The target was the biotinyl-binding domain of human acetyl-CoA carboxylase 2.

Its sequence: FEKENDPTVLRSPSAGKLTQYTVEDGGHVEAGSSYAEMEVMKMIMTLNVQERGRVKYIKRPGAVLEAGCVVARLE

The starting minibinder: SARDVIRAAQRRAPGMNVDEAIAFLRENKGQFGYGDQIIAAVEEYKRKSRSMSPKERHAFMFRHLEKLEDSEDSMKIFGIVMINLEQRALQ

This is the structural model for those sequences.
């Protein structure tokens, strides 16, 4: 049981670097779609949403991410 | 080929639970290196992840990624699987 299971809060699954968003700020996504890419150990990984919504940016491209940090929100 | 497995993992991983991830890896084992090691790591994750903190799960993933650094394709396959399992755990 985790207190941070809010599906509207998009957290980083890993330490790494946010390289780009794959949707515009305020853009719509469907469940299962990619919203961003990040670099983990020289590999580019996709970050996906579990629910549909509009993605609102919090971190900027180039930001260093820690595991569990908030990257974006779904509205 | 290992590249085919990577593309399949990219398509399917967002919807896979840990058992589906293990089945996916077993189904494709002959197409990429380090298959047995990767499957064993995900099986260990299945057994232990519920007792791990988020910090411990992250350390687990990175420890295994480091062991795979001499095969970029195998490292990518493991990374895709584990990143998606962690995204599910954060739900």

Every structure and binding effect described here came from computation, and none was measured.

The first trial changed the binder's methionine 61 to leucine, isoleucine 83 to tyrosine and asparagine 84 to histidine. Relative to the starting design, predicted binding deteriorated. On helix 5, Tyr83 reached beyond the target's Pro13 and Met45 to Ser14, Met38, Val40 and Thr46, but His84 lost the hydrogen bond to target Asn48. The binder shifted, and on helix 4, Leu61 made no lasting contact while His58 lost its hydrogen bonds. The start remained the current lead.

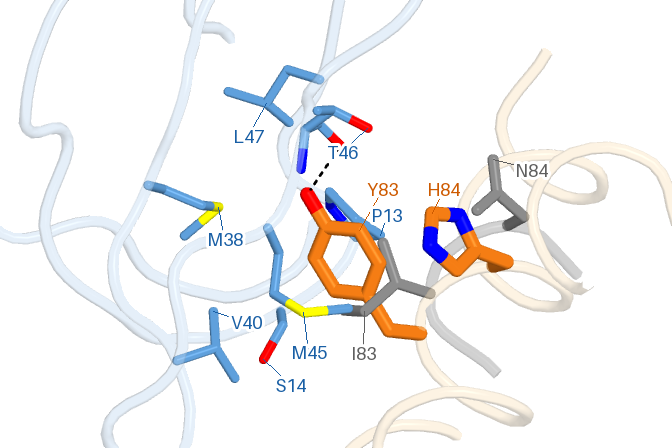
Isoleucine 83 to tyrosine and asparagine 84 to histidine, old side chains gray and new ones orange, with target residues including Pro13, Met45 and Thr46 in blue. Each close-up shows one of several predicted models, with close polar atoms joined by dashes; the discussion ignores those that don't recur across predictions.

With histidine 58 changed to alanine and leucine 90 to tryptophan, the binder's modelled hold loosened slightly, and neither substitution was kept. Ala58 gave up hydrogen bonds to the target's Ser14 and Ala15 backbone. Trp90, on helix 5, left target Pro13 for Arg11 and Gly68. Either loss could have outweighed the new contacts.

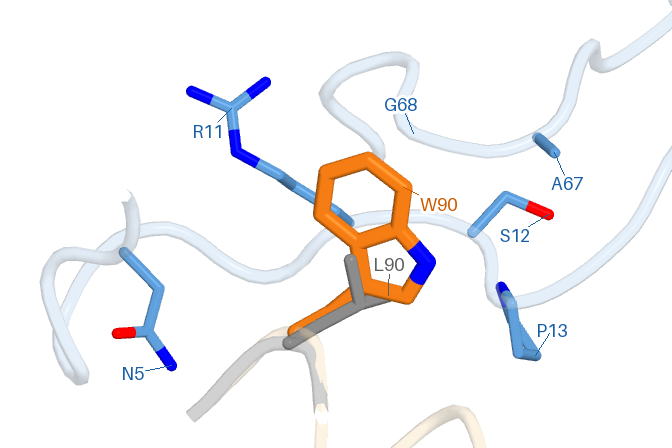
Leucine 90 to tryptophan, with target Asn5, Arg11, Pro13 and Gly68.

When lysine 76 was changed to tyrosine, predicted recognition of the target improved, and this design became the current lead. The lysine, on helix 5, had rested against target Met43 and hydrogen-bonded to the Ile44 backbone. Tyrosine preserved both interactions and also reached target Met45. Its broad, flat face probably suited this methionine-rich surface better than the slender lysine did.

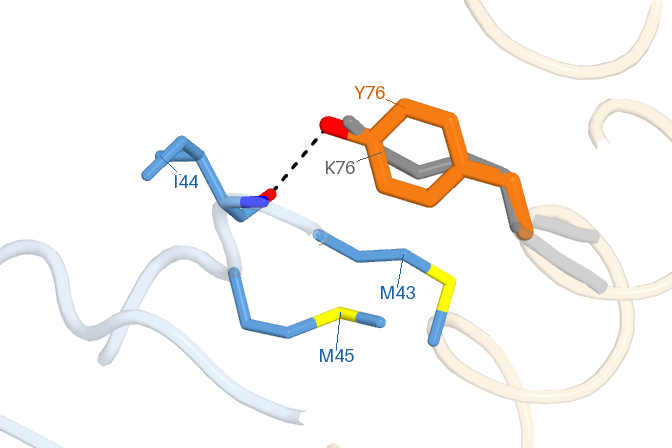
Lysine 76 to tyrosine, with target Met43, Ile44 and Met45.

Changing methionine 61 to leucine, asparagine 84 to threonine and glutamine 87 to isoleucine was predicted to weaken binding greatly. No reliable bound arrangement emerged. In the current lead, Asn84 hydrogen-bonded to target Asn48, and Gln87 to the backbone of Thr46 and Asn48. Removing these amides may have unfastened helix 5 from that strand, although no substitution was tested alone.

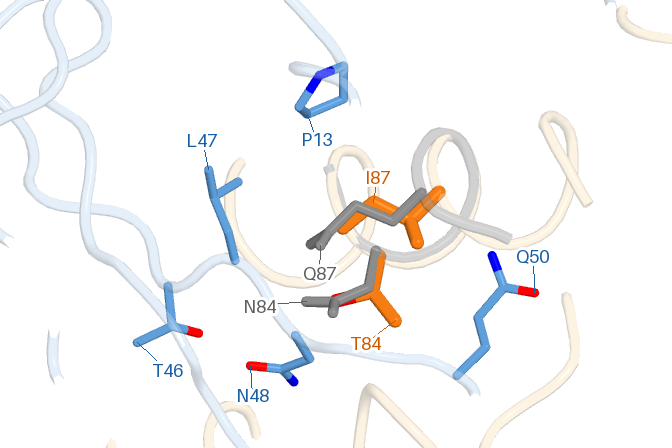
Glutamine 87 to isoleucine and asparagine 84 to threonine, with target Thr46, Leu47 and Asn48.

Next came phenylalanine 62 to glutamate, isoleucine 83 to phenylalanine and glutamine 91 to arginine. Against the current lead, computed binding probably deteriorated, and the set was dropped. Phe83 touched more of the target, and the terminal Arg91 stayed against target Gln50. On helix 4, however, Glu62 kept target Met41 but lost Val40. Placing a charge beside those nonpolar residues may have been costly.

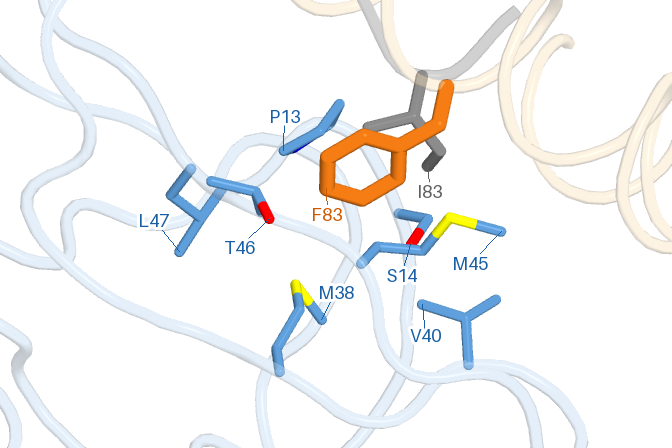
Isoleucine 83 to phenylalanine, with target Pro13, Met38, Val40 and Met45.

With glutamate 86 changed to methionine, the predicted hold stayed about the same. Both side chains lay against target Pro13 from helix 5. Elsewhere, the binder's Leu65 and Met75 gained contacts while Gln87 lost some. Removing the charge brought no clear benefit, so the current lead stood.

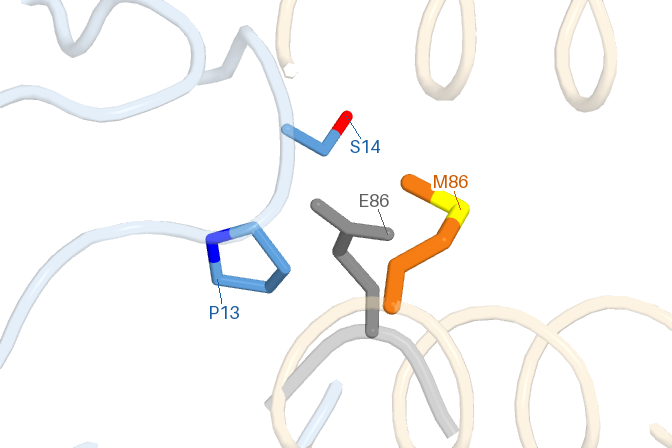
Glutamate 86 to methionine, with target Pro13 and Ser14.

When methionine 61 went to histidine, glutamate 66 to methionine and methionine 75 to tryptophan, predicted recognition deteriorated sharply. The binder could not be placed with confidence. Its Met61 and Glu66 had only grazed the target, whereas Met75 had nestled against target Met43. A bulky tryptophan might not have fitted there, but the cause remained unresolved.

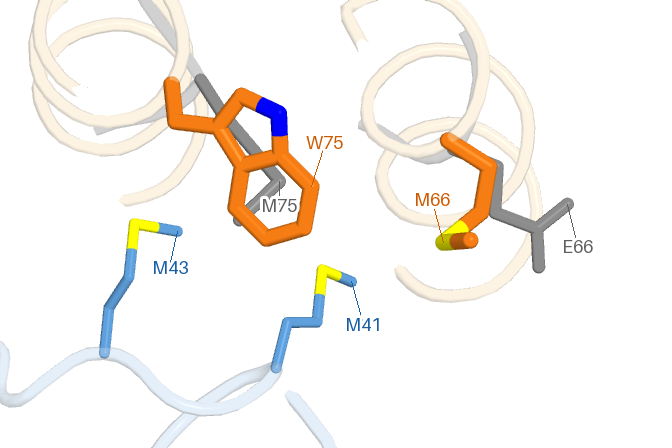
Methionine 75 to tryptophan and glutamate 66 to methionine, with target Met41 and Met43.

Pairing tyrosine 76 to arginine with glutamate 86 to methionine was predicted to leave binding about unchanged. Met86 again met target Pro13. Arg76 retained target Met43 but lost Met45 and the bond to Ile44, while binder Arg57 gained a salt bridge to target Glu4. That gain, or arginine's own flat end, may have compensated. The current lead kept its tyrosine.

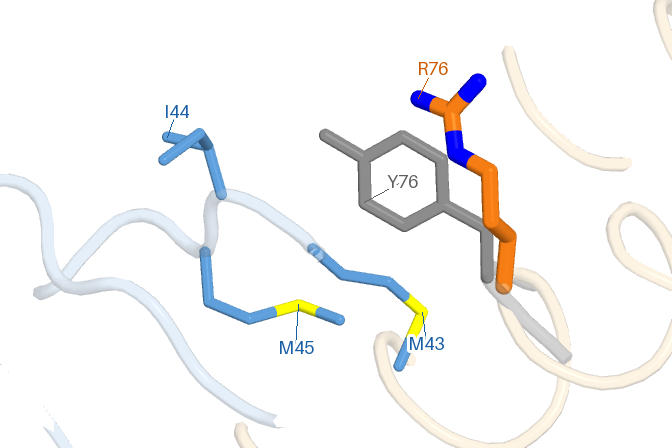
Tyrosine 76 to arginine, with target Met43, Ile44 and Met45.

The next trial changed only methionine 75 to leucine, and predicted binding fell below that of the current lead. From helix 5, leucine still touched target Met43 and even added Lys42, so the contacts did not explain the decline. Perhaps the flexible, unbranched methionine followed this surface more closely.

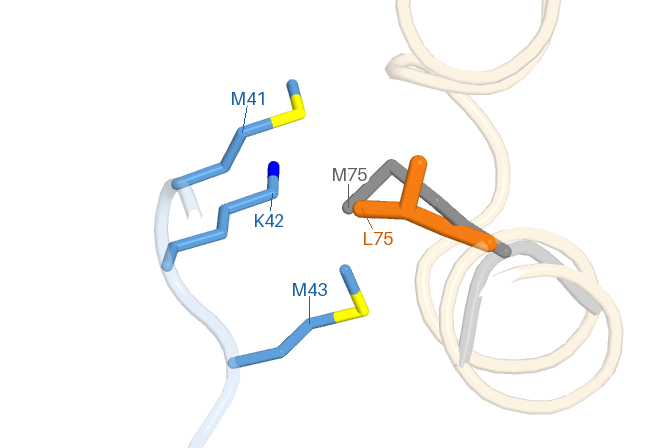
Methionine 75 to leucine, with target Met41, Lys42 and Met43.

With methionine 61 changed to glutamine, methionine 75 to valine and glycine 79 to tryptophan, the modelled hold loosened greatly, leaving no trustworthy complex to inspect. Gly79, on helix 5, had just brushed target Met45. A large ring there could have crowded the interface, and valine may have served target Met43 poorly, but these effects could not be separated.

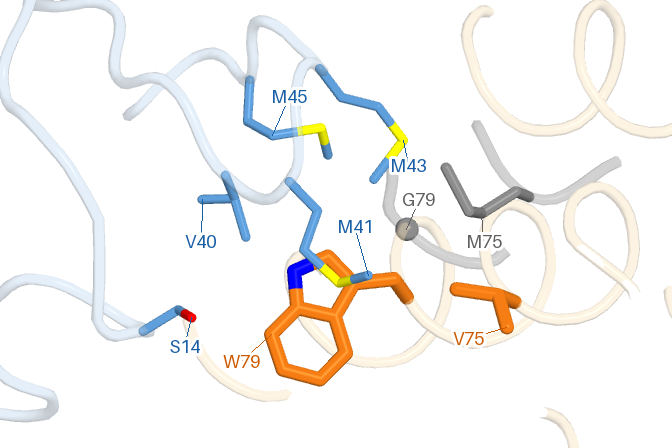
Glycine 79 to tryptophan and methionine 75 to valine, with target Met41, Met43 and Met45.

When methionine 75 alone was changed to isoleucine, computed recognition deteriorated severely. Contact with target Met43 survived, but binder Leu65 lost target Met41, and the distant binder Leu90 lost target Pro13. Together with the leucine result, this suggested that hydrophobicity was not enough at position 75. Branching, especially next to the backbone, may have disturbed how the helix sat.

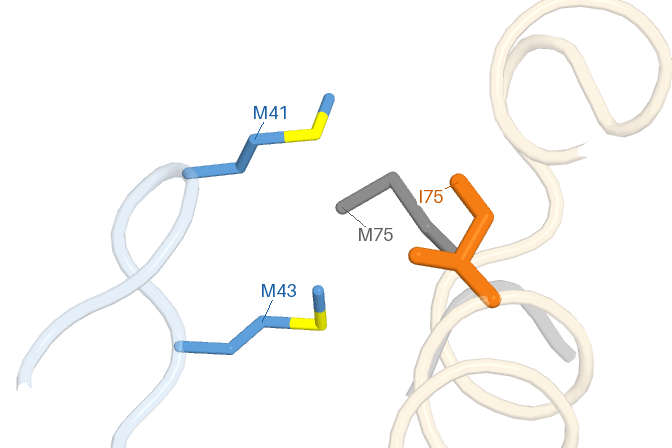
Methionine 75 to isoleucine, with target Met41 and Met43.

Combining tyrosine 76 to methionine, arginine 88 to threonine and alanine 89 to glycine was predicted to weaken binding greatly. Met76 kept target Met43 but lost Met45 and could not replace the hydroxyl's bond to Ile44. Farther along, binder Leu90 came away from target Arg11 and Pro13, and binder Gln91 from target Gln50. Glycine may have frayed the end of helix 5, adding to the losses near its start.

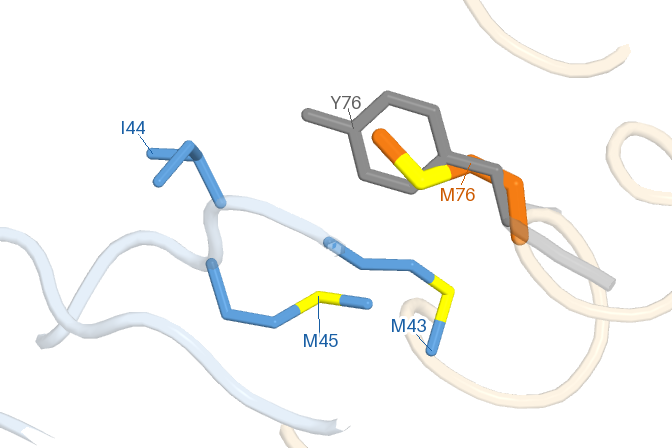
Tyrosine 76 to methionine, with target Met43, Ile44 and Met45.

Then came histidine 58 to serine and alanine 59 to aspartate, both on helix 4. Predicted binding improved, and the pair joined Tyr76 in the current lead. Ser58 kept the hydrogen bond to the target's Ala15 backbone while shedding histidine's other contacts. The binder's Pro54, Phe62 and Leu65 gained contacts with target Ala67, Ala15 and Met43, respectively. A smaller side chain may have let the helix settle, although Asp59, which had no stable target contact, could also have contributed.

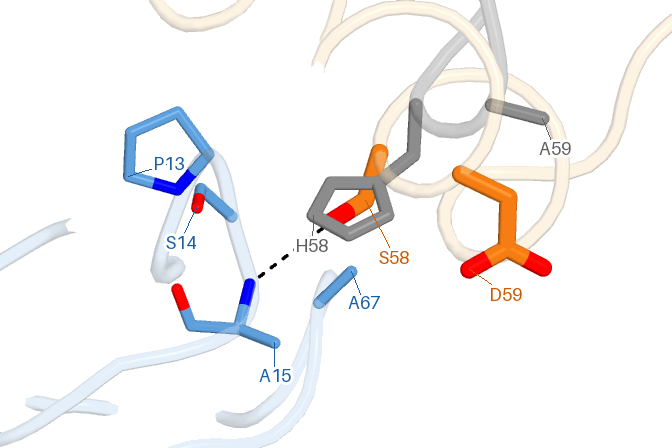
Histidine 58 to serine and alanine 59 to aspartate, with target Ser14, Ala15 and Ala67.

With alanine 9 changed to leucine, the expected hold was much the same. Neither residue engaged the target consistently from helix 1, so the extra nonpolar bulk presumably had nothing there to cover. Contacts came and went elsewhere, and alanine was retained.

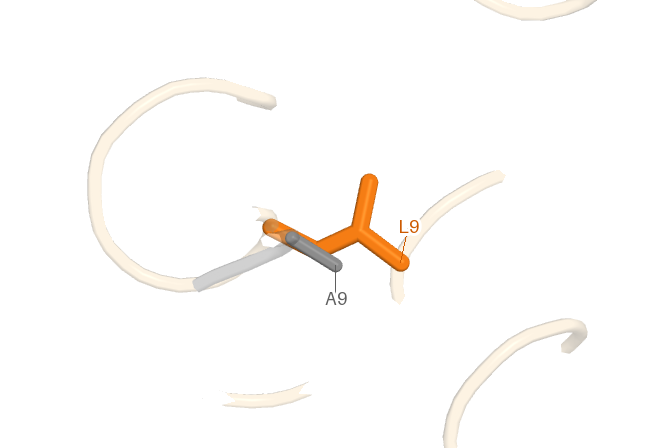
Alanine 9 to leucine, with no target residue near enough to be drawn.

When serine 58 went to asparagine and isoleucine 80 to lysine, predicted recognition continued essentially unaltered. Asn58 maintained the bond to target Ala15 and added one to Ser14. Lys80, on helix 5, lay along target Met45 and hydrogen-bonded to Thr46. The binder's Tyr76 and Asn84 lost their own hydrogen bonds, however, which may have cancelled the gains. The pair was not adopted.

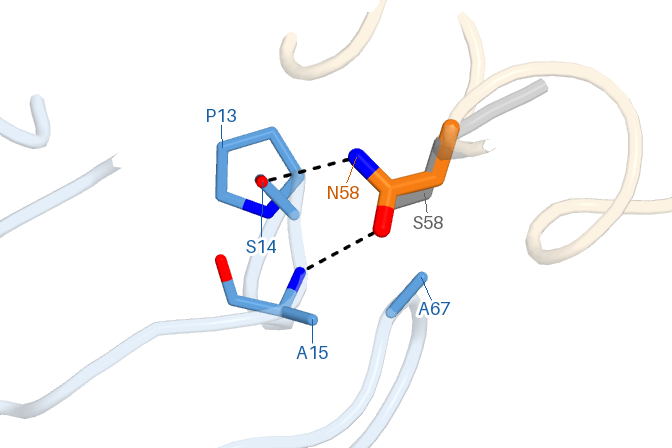
Serine 58 to asparagine, with target Ser14, Ala15 and Ala67.

Changing valine 18 to isoleucine, serine 74 to alanine and glutamate 86 to methionine was predicted to strengthen binding slightly, and all three entered the current lead. Met86 stayed on target Pro13, while positions 18, on helix 2, and 74, on helix 5, made no persistent target contact before or after. Since Met86 had been neutral earlier, the others may have helped through internal packing or helix stability, but this trial did not isolate them.

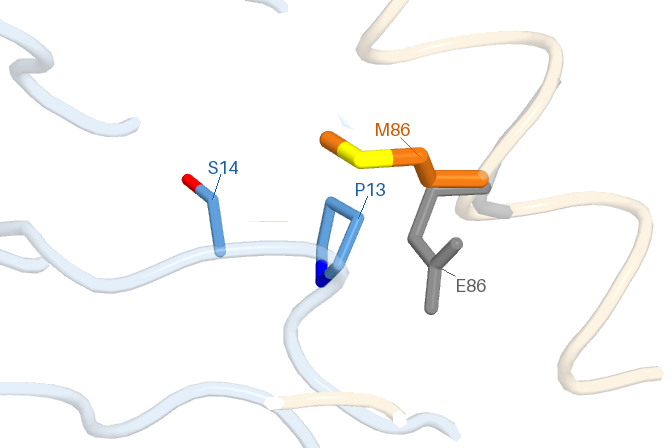
Glutamate 86 to methionine, beside target Pro13 and Ser14.

Another trial combined proline 14 to glycine, isoleucine 83 to phenylalanine and glutamine 91 to arginine. Computed binding stayed about level with the current lead, which was retained. Phe83 again spread onto the target's Met38, Val40 and Leu47, and Arg91 kept target Gln50. Meanwhile Gly14, on helix 1, largely withdrew from target Asn48, and binder Tyr76 lost target Met45. Wider contact at position 83 again came without a net gain.

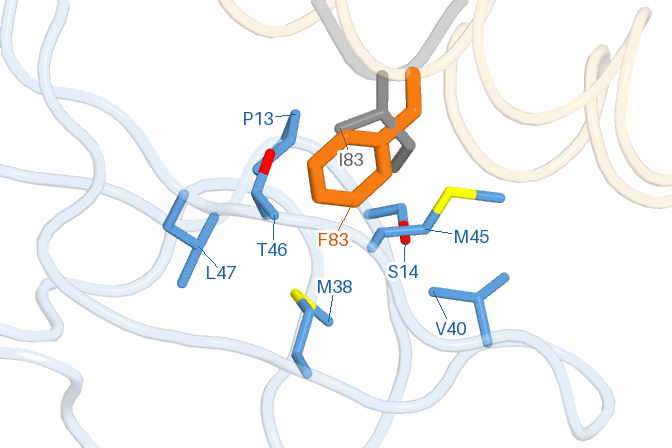
Isoleucine 83 to phenylalanine, with target Pro13, Met38, Val40, Met45 and Leu47.

With glycine 33 changed to glutamine and glycine 79 to lysine, the predicted hold loosened drastically. Lys79 reached the target's methionines and hydrogen-bonded to the Val40 and Met41 backbone, but the binder's Phe62, Leu65 and Met75 each lost contacts. The lysine may have wedged apart surfaces that glycine had allowed to meet. Gln33, in a loop, made no steady contact, though an effect on the fold was possible.

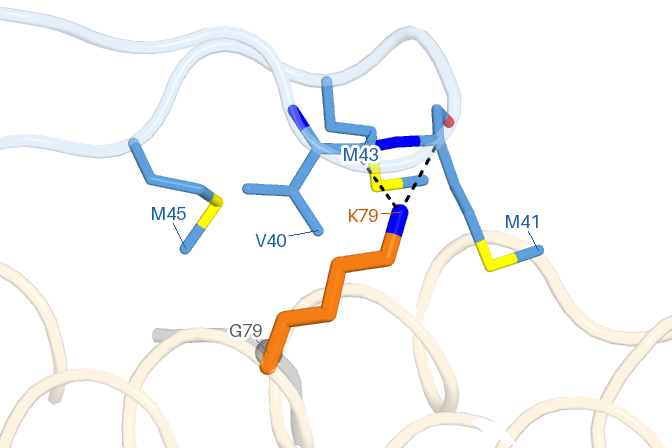
Glycine 79 to lysine, with target Val40, Met41, Met43 and Met45.

When proline 54 went to isoleucine, serine 58 to leucine and leucine 65 to isoleucine, modelled recognition deteriorated steeply, and no dependable binding geometry was found. All three original residues had engaged the target from helix 4: Pro54 at Ala67 and Gly68, Ser58 at Ser14 and Ala15, and Leu65 at Met41 and Met43. Leucine could not supply serine's side-chain hydrogen bond, and the isoleucines may have fitted poorly as well.

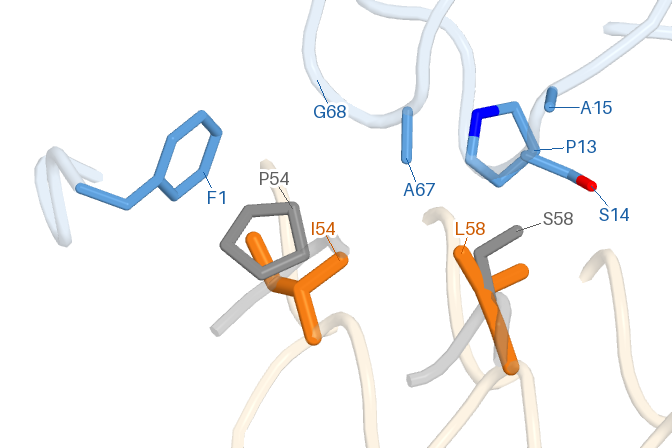
Serine 58 to leucine and proline 54 to isoleucine, with target Ser14, Ala15, Ala67 and Gly68.

The best design overall therefore carried Ile18, Ser58, Asp59, Ala74, Tyr76 and Met86. It was predicted to bind far better than the start, with a confidently modelled interface.

Its sequence: SARDVIRAAQRRAPGMNIDEAIAFLRENKGQFGYGDQIIAAVEEYKRKSRSMSPKERSDFMFRHLEKLEDSEDAMYIFGIVMINLMQRALQ

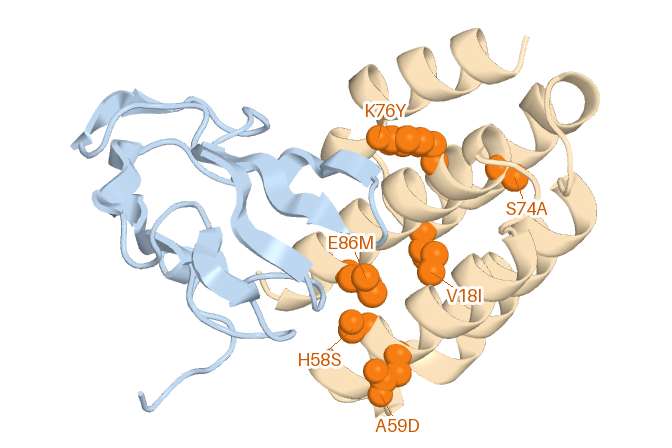
The final complex, with the target pale blue, the binder pale orange and the side chains that differ from the start as orange spheres.

For this target, the predictions favored a largely nonpolar face on helices 4 and 5. The binder's Phe62, Leu65, Met75, Tyr76, Ile80 and Ile83 covered the target's Val40, Met41, Met43 and Met45, while binder Ile83, Met86, Gln87 and Leu90 surrounded target Pro13. Shape appeared to matter: position 75 preferred unbranched methionine, and position 76 preferred tyrosine to lysine, with arginine tolerated in combination.

They also favored side chains able to hydrogen-bond to the target's backbone: a small polar residue at 58 for target Ala15, and glutamine at 87 for target Asn48. They argued most directly against branching at 75. Less certainly, because those substitutions came in groups, they argued against bulk in place of Gly79, negative charge at 62, glycine at 89 and nonpolar residues at 58 or 87. Aromatic rings at 83 added contacts but never appeared in an improved design, suggesting that a new contact was worth having only if the rest of the interface stayed seated.